Engineer: The target is a DUF2914 domain-containing protein from a Chloroflexota bacterium: MTMVKQNLYRRLTFTSILMLTAACMPAIERAEALPTASTPTTTEPVCQPSPILESPNSFPEIQAAMHSEGEIWALLFFGEAHANKDLKIVWRIAAPEPGTEVGFQAQNKEGMILQPIWGPTFHPESTWERPGMEWGTGFNFPEPGCWRITAKLGETEGEISLDVSDP

The starting minibinder is: SAEEKAEKKYRKNLKKFLKSIHGEIEDWVDDYKAEGGSANDPDEKVEDYTEKLYKKAIKAFKKEGFDLTKKYLKKLRKILDDYMWWAKD

Predicted starting complex, target first:
Amino acid sequence: MTMVKQNLYRRLTFTSILMLTAACMPAIERAEALPTASTPTTTEPVCQPSPILESPNSFPEIQAAMHSEGEIWALLFFGEAHANKDLKIVWRIAAPEPGTEVGFQAQNKEGMILQPIWGPTFHPESTWERPGMEWGTGFNFPEPGCWRITAKLGETEGEISLDVSDP
Amino acid sequence: SAEEKAEKKYRKNLKKFLKSIHGEIEDWVDDYKAEGGSANDPDEKVEDYTEKLYKKAIKAFKKEGFDLTKKYLKKLRKILDDYMWWAKD
Repeated sequence: MTMVKQNLYRRLTFTSILMLTAACMPAIERAEALPTASTPTTTEPVCQPSPILESPNSFPEIQAAMHSEGEIWALLFFGEAHANKDLKIVWRIAAPEPGTEVGFQAQNKEGMILQPIWGPTFHPESTWERPGMEWGTGFNFPEPGCWRITAKLGETEGEISLDVSDP
Repeated sequence: SAEEKAEKKYRKNLKKFLKSIHGEIEDWVDDYKAEGGSANDPDEKVEDYTEKLYKKAIKAFKKEGFDLTKKYLKKLRKILDDYMWWAKD
């Protein structure tokens, strides 16, 4: 059995920043809605879901955006991502240097952080043609919206983004 | 091309088949695990069940009018093996 140690990354809290304008000059004594003062939209990233590729195996596949050398793929096993529904994600991680610690973490725009509900489970014998070592994970997203999932094996790291639908 | 059309039809039929039996497979896996089956080890019971799925899939493809040539039979076997590996996670 291959020993795999999870490495959990807790932090990259993206804090919403409140804009403070008492902005509008002397005309502000009226009870008006000043549009620029209360709008948080420019301080939060827009979700850009990862492109989904149709695979030869008839499951959606996503190539991760890499933060290091290496290559990471995710396969959505039997599902589209829906809030409050279990989603199995199968990963391939091709690391230039083999790591001993594998980990996965999801974070949404509001800064909610979660771990897989099960796994990672190493898969020694899969024939999925993407390169690297393979793991299975289960996720359950409590809220819809944009979720970013970071995958790491040693120094090899990348992320995918999912647009999680309502239940 | 004819090859591209056949591949597209194959994938469509495969998705349809897997979607149609996913619940049955989840129930089978639950029972398998409740009886002490291992997620990570080869197991004759899993191989036997996968063989039943393979035969059922061939029937489903035939019912849809898809000609399962030697190439596609090989592809089908491989993906059902992977499917069962992933399902028993």

Analyst: All structures and binding effects here are predictions from modelled interfaces, not measurements.

Engineer: What does W85L, in the binder's third helix, do?

Analyst: It ranks better and becomes the parent. Leucine rests against the target's His123 and Pro124 just as tryptophan does, so a smaller hydrophobic side chain seems sufficient. The contacts don't explain the gain.

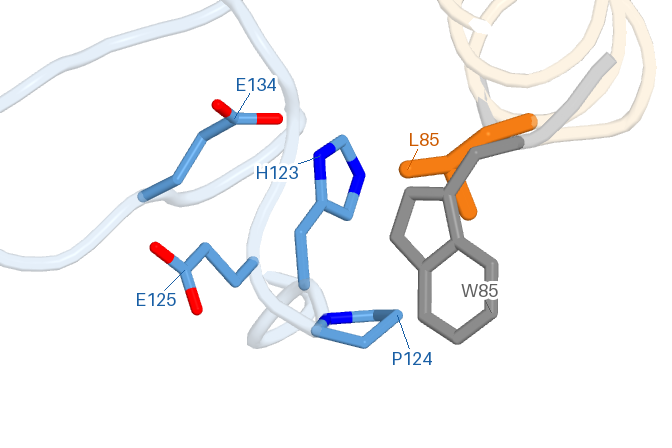
W85L near His123 and Pro124, with the old side chain gray, the new one orange and target residues blue. Only one of the repeated predictions is pictured each time, with dashes for its possible hydrogen bonds; the text counts only contacts that most of the models share.

Engineer: And A87F, in the same helix?

Analyst: The predicted effect is strongly negative. Ala87 sits against target Phe77 and makes a backbone hydrogen bond to target Lys88. The mutant has no reliable placement, perhaps because a ring cannot fit there.

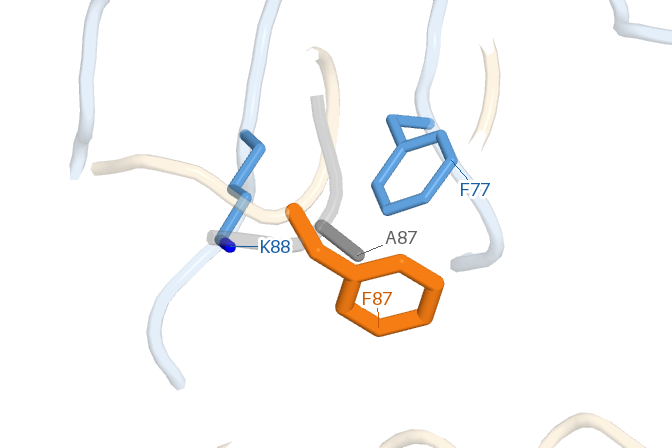
A87F laid onto the parent's pose, with target Phe77 and Lys88.

Engineer: What about R11G, L85F and D89M together?

Analyst: That mutant ranks worse. Glycine in helix 1 nearly loses target Pro56, while methionine at the binder's tip gives up aspartate's hydrogen bonds to target His123 and Lys88. Phe85 reaches target Ser126, but the binder shifts, and no single change can be blamed.

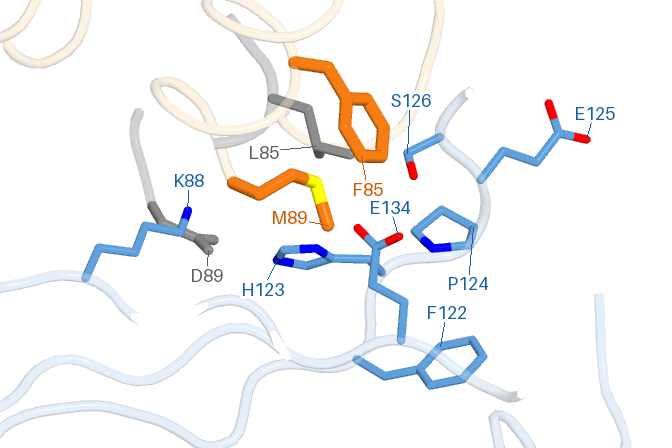
D89M and L85F near target Lys88, His123, Pro124 and Ser126.

Engineer: How does L14Y in helix 1 fare?

Analyst: The modelled interface deteriorates. Leucine only grazes target Asn57, and tyrosine finds no lasting partner. The binder moves, possibly to accommodate the ring, and its Lys15 loses a salt bridge to target Glu54.

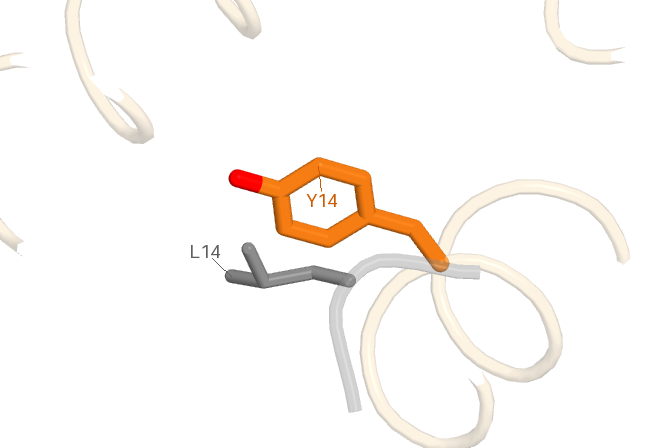
L14Y, with the old binder laid onto the new pose.

Engineer: What happens with W86D in helix 3?

Analyst: It is computed to be highly unfavorable. Trp86 nestles among the target's Phe59, Leu75, Phe77, Val90 and Trp128 and hydrogen bonds to its Glu134. Aspartate leaves no dependable pose, plausibly because a small, charged group suits this greasy pocket poorly.

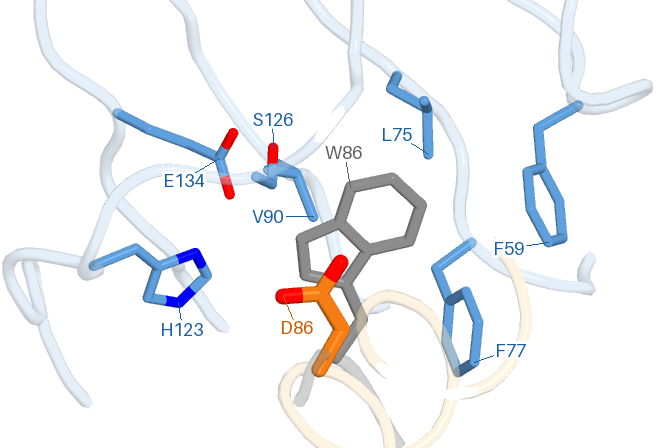
W86D overlaid on the parent's pose, with target Phe59, Leu75, Phe77, Val90 and Glu134.

Engineer: And I25T, in helix 1?

Analyst: The predicted effect is positive, and the change is carried forward. Neither residue touches the target steadily. Binder His22 gains target Phe77 while binder Tyr83 loses target Phe59, so the benefit may be indirect.

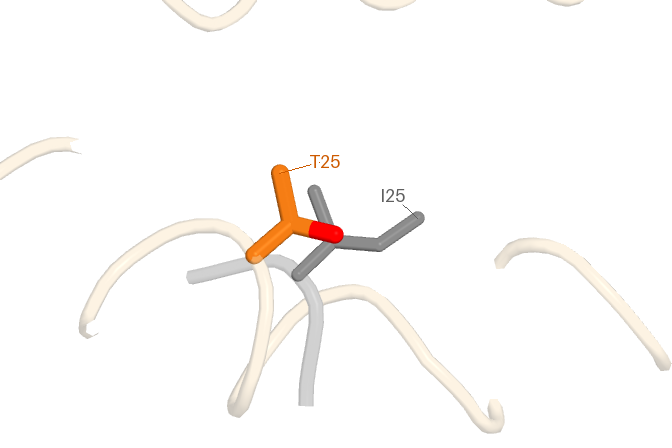
Close-up of I25T.

Engineer: What about R11V with I79F and D82G in helix 3?

Analyst: This ranks far worse. Phe79 adds contact with target Phe59, but Val11 hardly reaches target Pro56, and Gly82 loses aspartate's hydrogen bonds to target Thr127. Glycine may also loosen the helix, though the three effects cannot be separated.

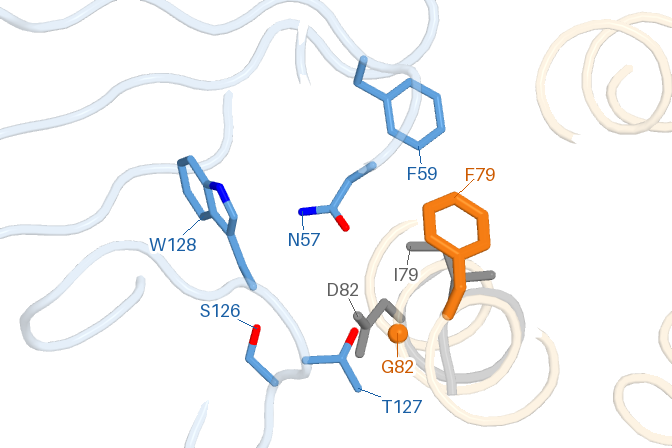
D82G and I79F near target Asn57, Phe59 and Thr127.

Engineer: And K19W in helix 1, with I79T and D82T?

Analyst: The modelled interface improves, making this the parent. Where lysine only brushes target Phe78, tryptophan lies against the target's Ser58, Phe59 and Phe78. Thr82 keeps the hydrogen bonds to target Thr127, and Thr79 eases away from target Asn57. Covering the aromatic patch plausibly helps, but that change isn't isolated.

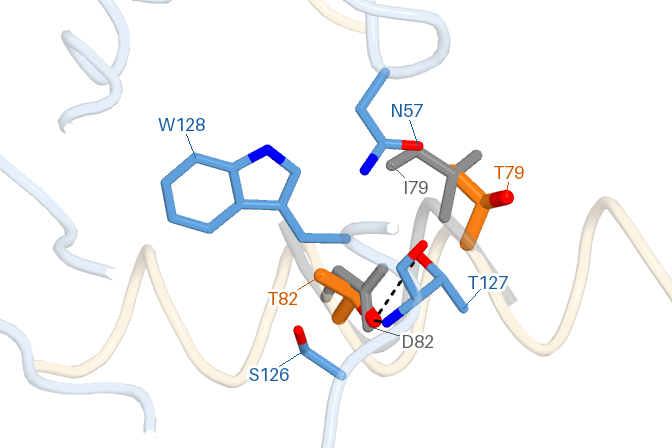
D82T and I79T beside target Asn57, Ser126 and Thr127.

Engineer: How do R11I, K78S and W86R do?

Analyst: They are computed to be very unfavorable, with no trustworthy pose. In the parent, Arg11 meets target Pro56 and Lys78 skims target Thr127. Putting a charge into the pocket that Trp86 fills is my main suspect, by analogy with W86D.

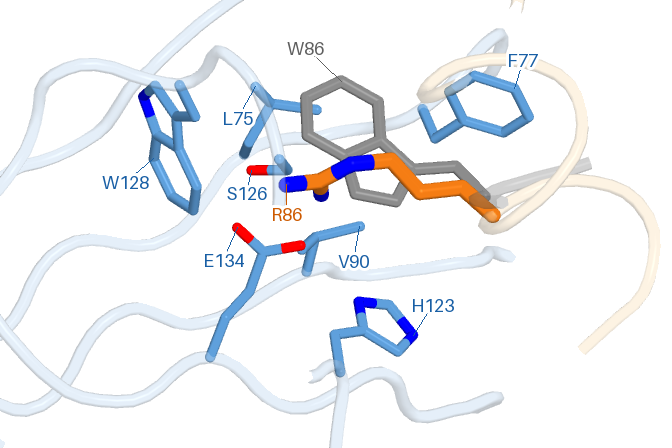
W86R laid onto the parent's pose, among target Leu75, Phe77, Val90 and Trp128.

Engineer: What does A87F do in the current parent?

Analyst: Again it ranks far worse. Phenylalanine loses alanine's contact with target Phe77 and the backbone hydrogen bond to target Lys88. The binder shifts and sheds contacts along helix 1, suggesting that the bulk pries it out of position.

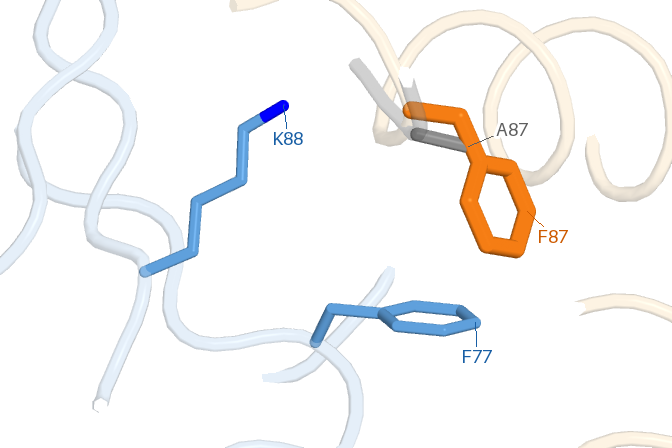
A87F beside target Phe77 and Lys88.

Engineer: And R11K, K16Q and L18I, all in helix 1?

Analyst: The predicted effect is neutral, so the parent stays. Position 11 loses target Pro56, position 16 has no steady contact either way, and position 18 trades target Phe59 for Phe78. These conservative changes seem tolerated together.

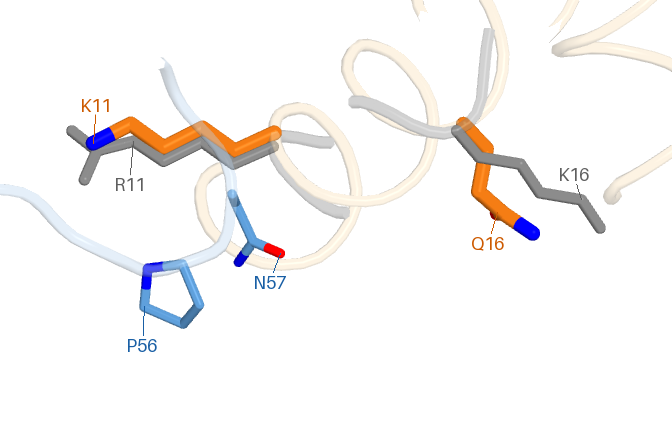
R11K and K16Q, with target Pro56 and Asn57.

Engineer: What about N40A, in a binder loop?

Analyst: It ranks about the same and isn't kept. Asparagine only skims the target's Thr121 and Phe122, so alanine probably has little to lose.

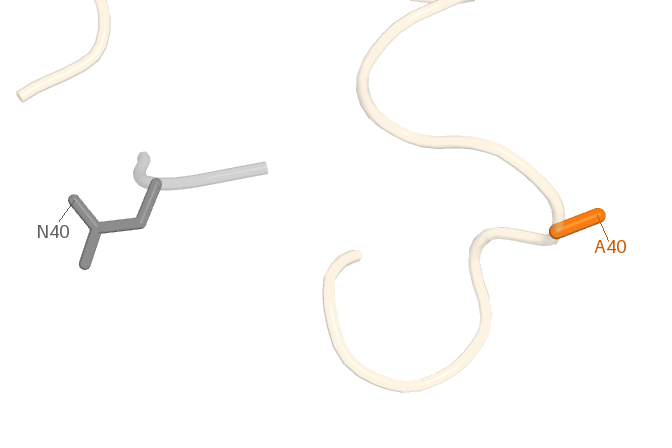
N40A, with the old binder overlaid on the new pose.

Engineer: Suppose N40F, T82M and L85A are combined?

Analyst: The modelled interface deteriorates sharply. Phe40 reaches target Thr121, but Met82 loses threonine's hydrogen bonds to target Thr127, and Ala85 falls short of target His123. Either loss could contribute.

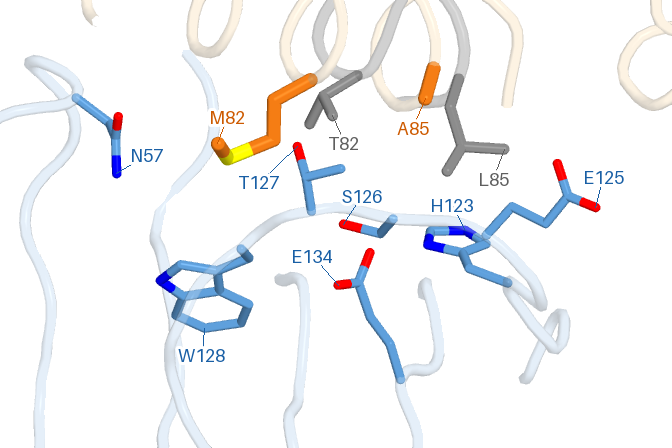
T82M and L85A near target His123, Thr127 and Trp128.

Engineer: And D89F, at the binder's C-terminus?

Analyst: It is computed to be unfavorable. The backbone hydrogen bond to target Lys88 survives, but the ring settles on target Thr121, abandoning target Trp118 and the hydrogen bond to target His123. A polar side chain seems to suit this spot better.

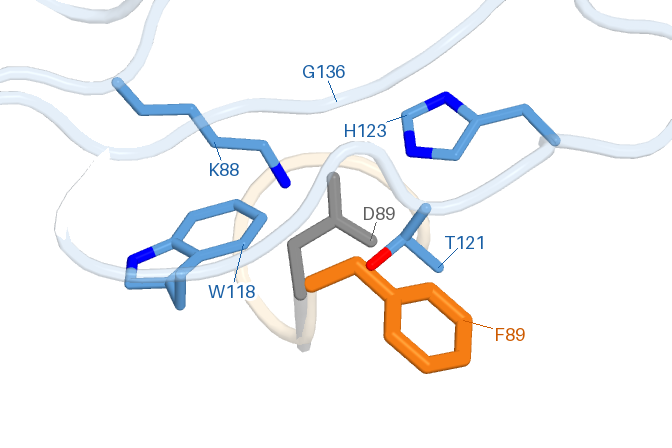
D89F with target Lys88, Trp118, Thr121 and His123.

Engineer: What comes of L18M, W19L and the binder's K88Y?

Analyst: The predicted effect is strongly negative. Positions 18 and 19 both lose target Phe59, and Leu19 also loses target Ser58 while keeping Phe78. Binder position 88 makes only glancing contact either way. Uncovering the aromatic patch is a plausible cause, though the changes come together.

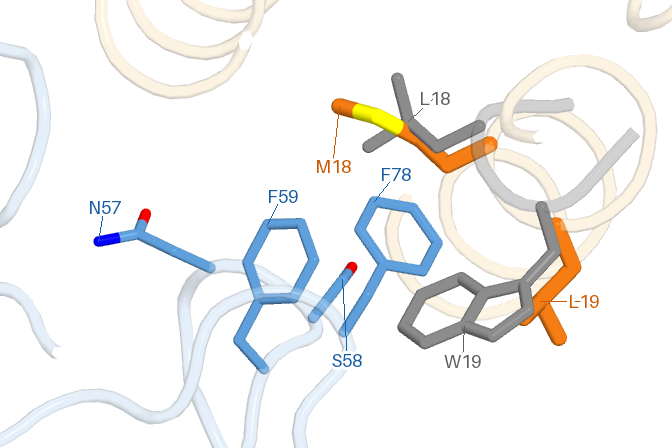
W19L and L18M near target Ser58, Phe59 and Phe78.

Engineer: How about T82D, restoring the starting residue?

Analyst: That ranks worse, so threonine is preferred in this parent. Both hydrogen bond to target Thr127, but aspartate lacks the contact with target Ser126 here. It makes that contact in earlier parents, so threonine's branched shape or neutrality may be what matters.

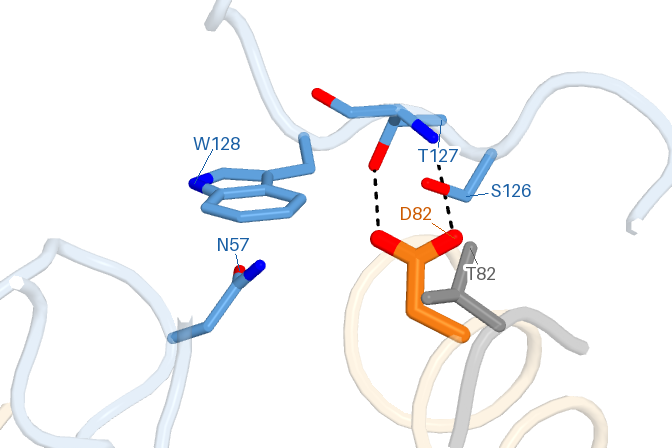
T82D beside target Ser126, Thr127 and Trp128.

Engineer: And N40D, Y83N and A87N?

Analyst: The mutant ranks far worse and cannot be placed with confidence. In the parent, Tyr83 leans on target Phe77 and Phe78, and Ala87 on the same Phe77. Polar asparagines probably match those rings poorly, but their separate effects are unknown.

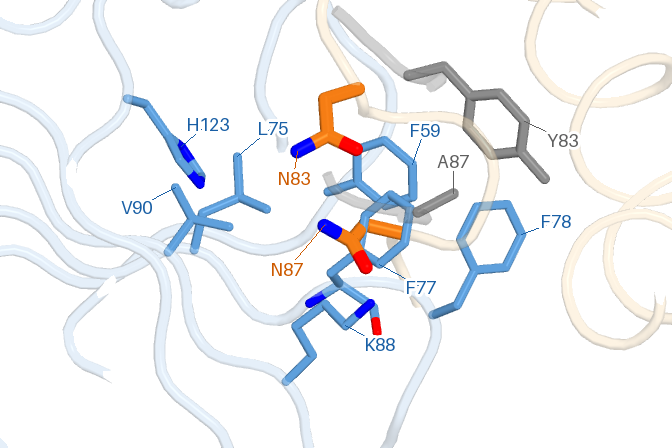
A87N and Y83N laid onto the parent's pose, with target Phe77, Phe78 and Lys88.

Engineer: What does W86F do?

Analyst: The modelled interface deteriorates, though less than with aspartate. Phenylalanine still meets the target's Leu75, Phe77 and Val90, but misses its Phe59 and Trp128. It also lacks the indole NH that can hydrogen bond to target Glu134.

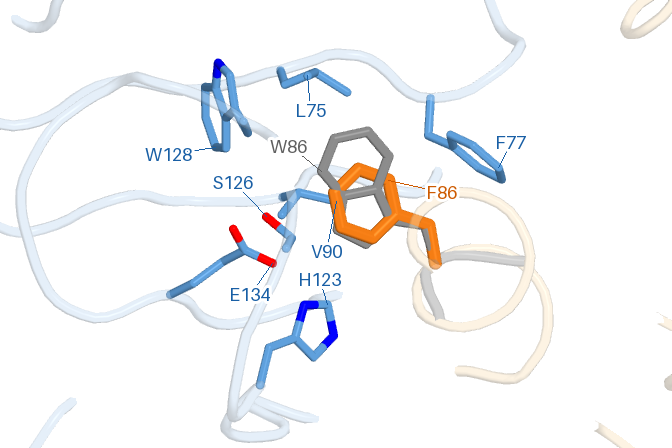
W86F among target Leu75, Phe77, Val90, Trp128 and Glu134.

Engineer: Which design is best overall?

Analyst: The one carrying K19W, I25T, I79T, D82T and W85L. It ranks far better than the start, with a confidently predicted interface.

Its sequence is: SAEEKAEKKYRKNLKKFLWSIHGETEDWVDDYKAEGGSANDPDEKVEDYTEKLYKKAIKAFKKEGFDLTKKYLKKLRKTLDTYMLWAKD

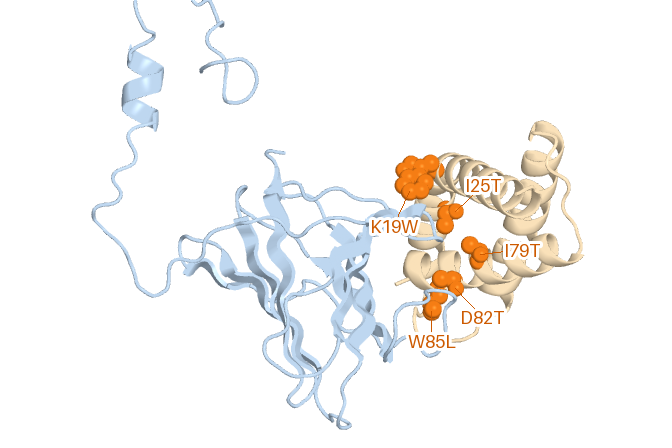
The final complex, with the target pale blue, the binder pale orange and changed side chains as orange spheres.

Engineer: So what does this target want from a binder?

Analyst: In helix 3, the predictions favor tryptophan at 86, filling the hydrophobic pocket and bonding to target Glu134, beside a small alanine at 87 and Tyr83 against the target's rings. They prefer threonine at 82 for target Thr127, with leucine at 85 and the terminal aspartate at 89 for target His123. In helix 1, they favor hydrophobic cover for target Phe59 and Phe78, supplied by binder Leu18 and Trp19, and threonine at 25, without a clear contact explanation.

They argue against charge or a smaller ring at 86, bulk at 87, tyrosine at 14, and side chains that surrender the hydrogen bonds at 82 or 89.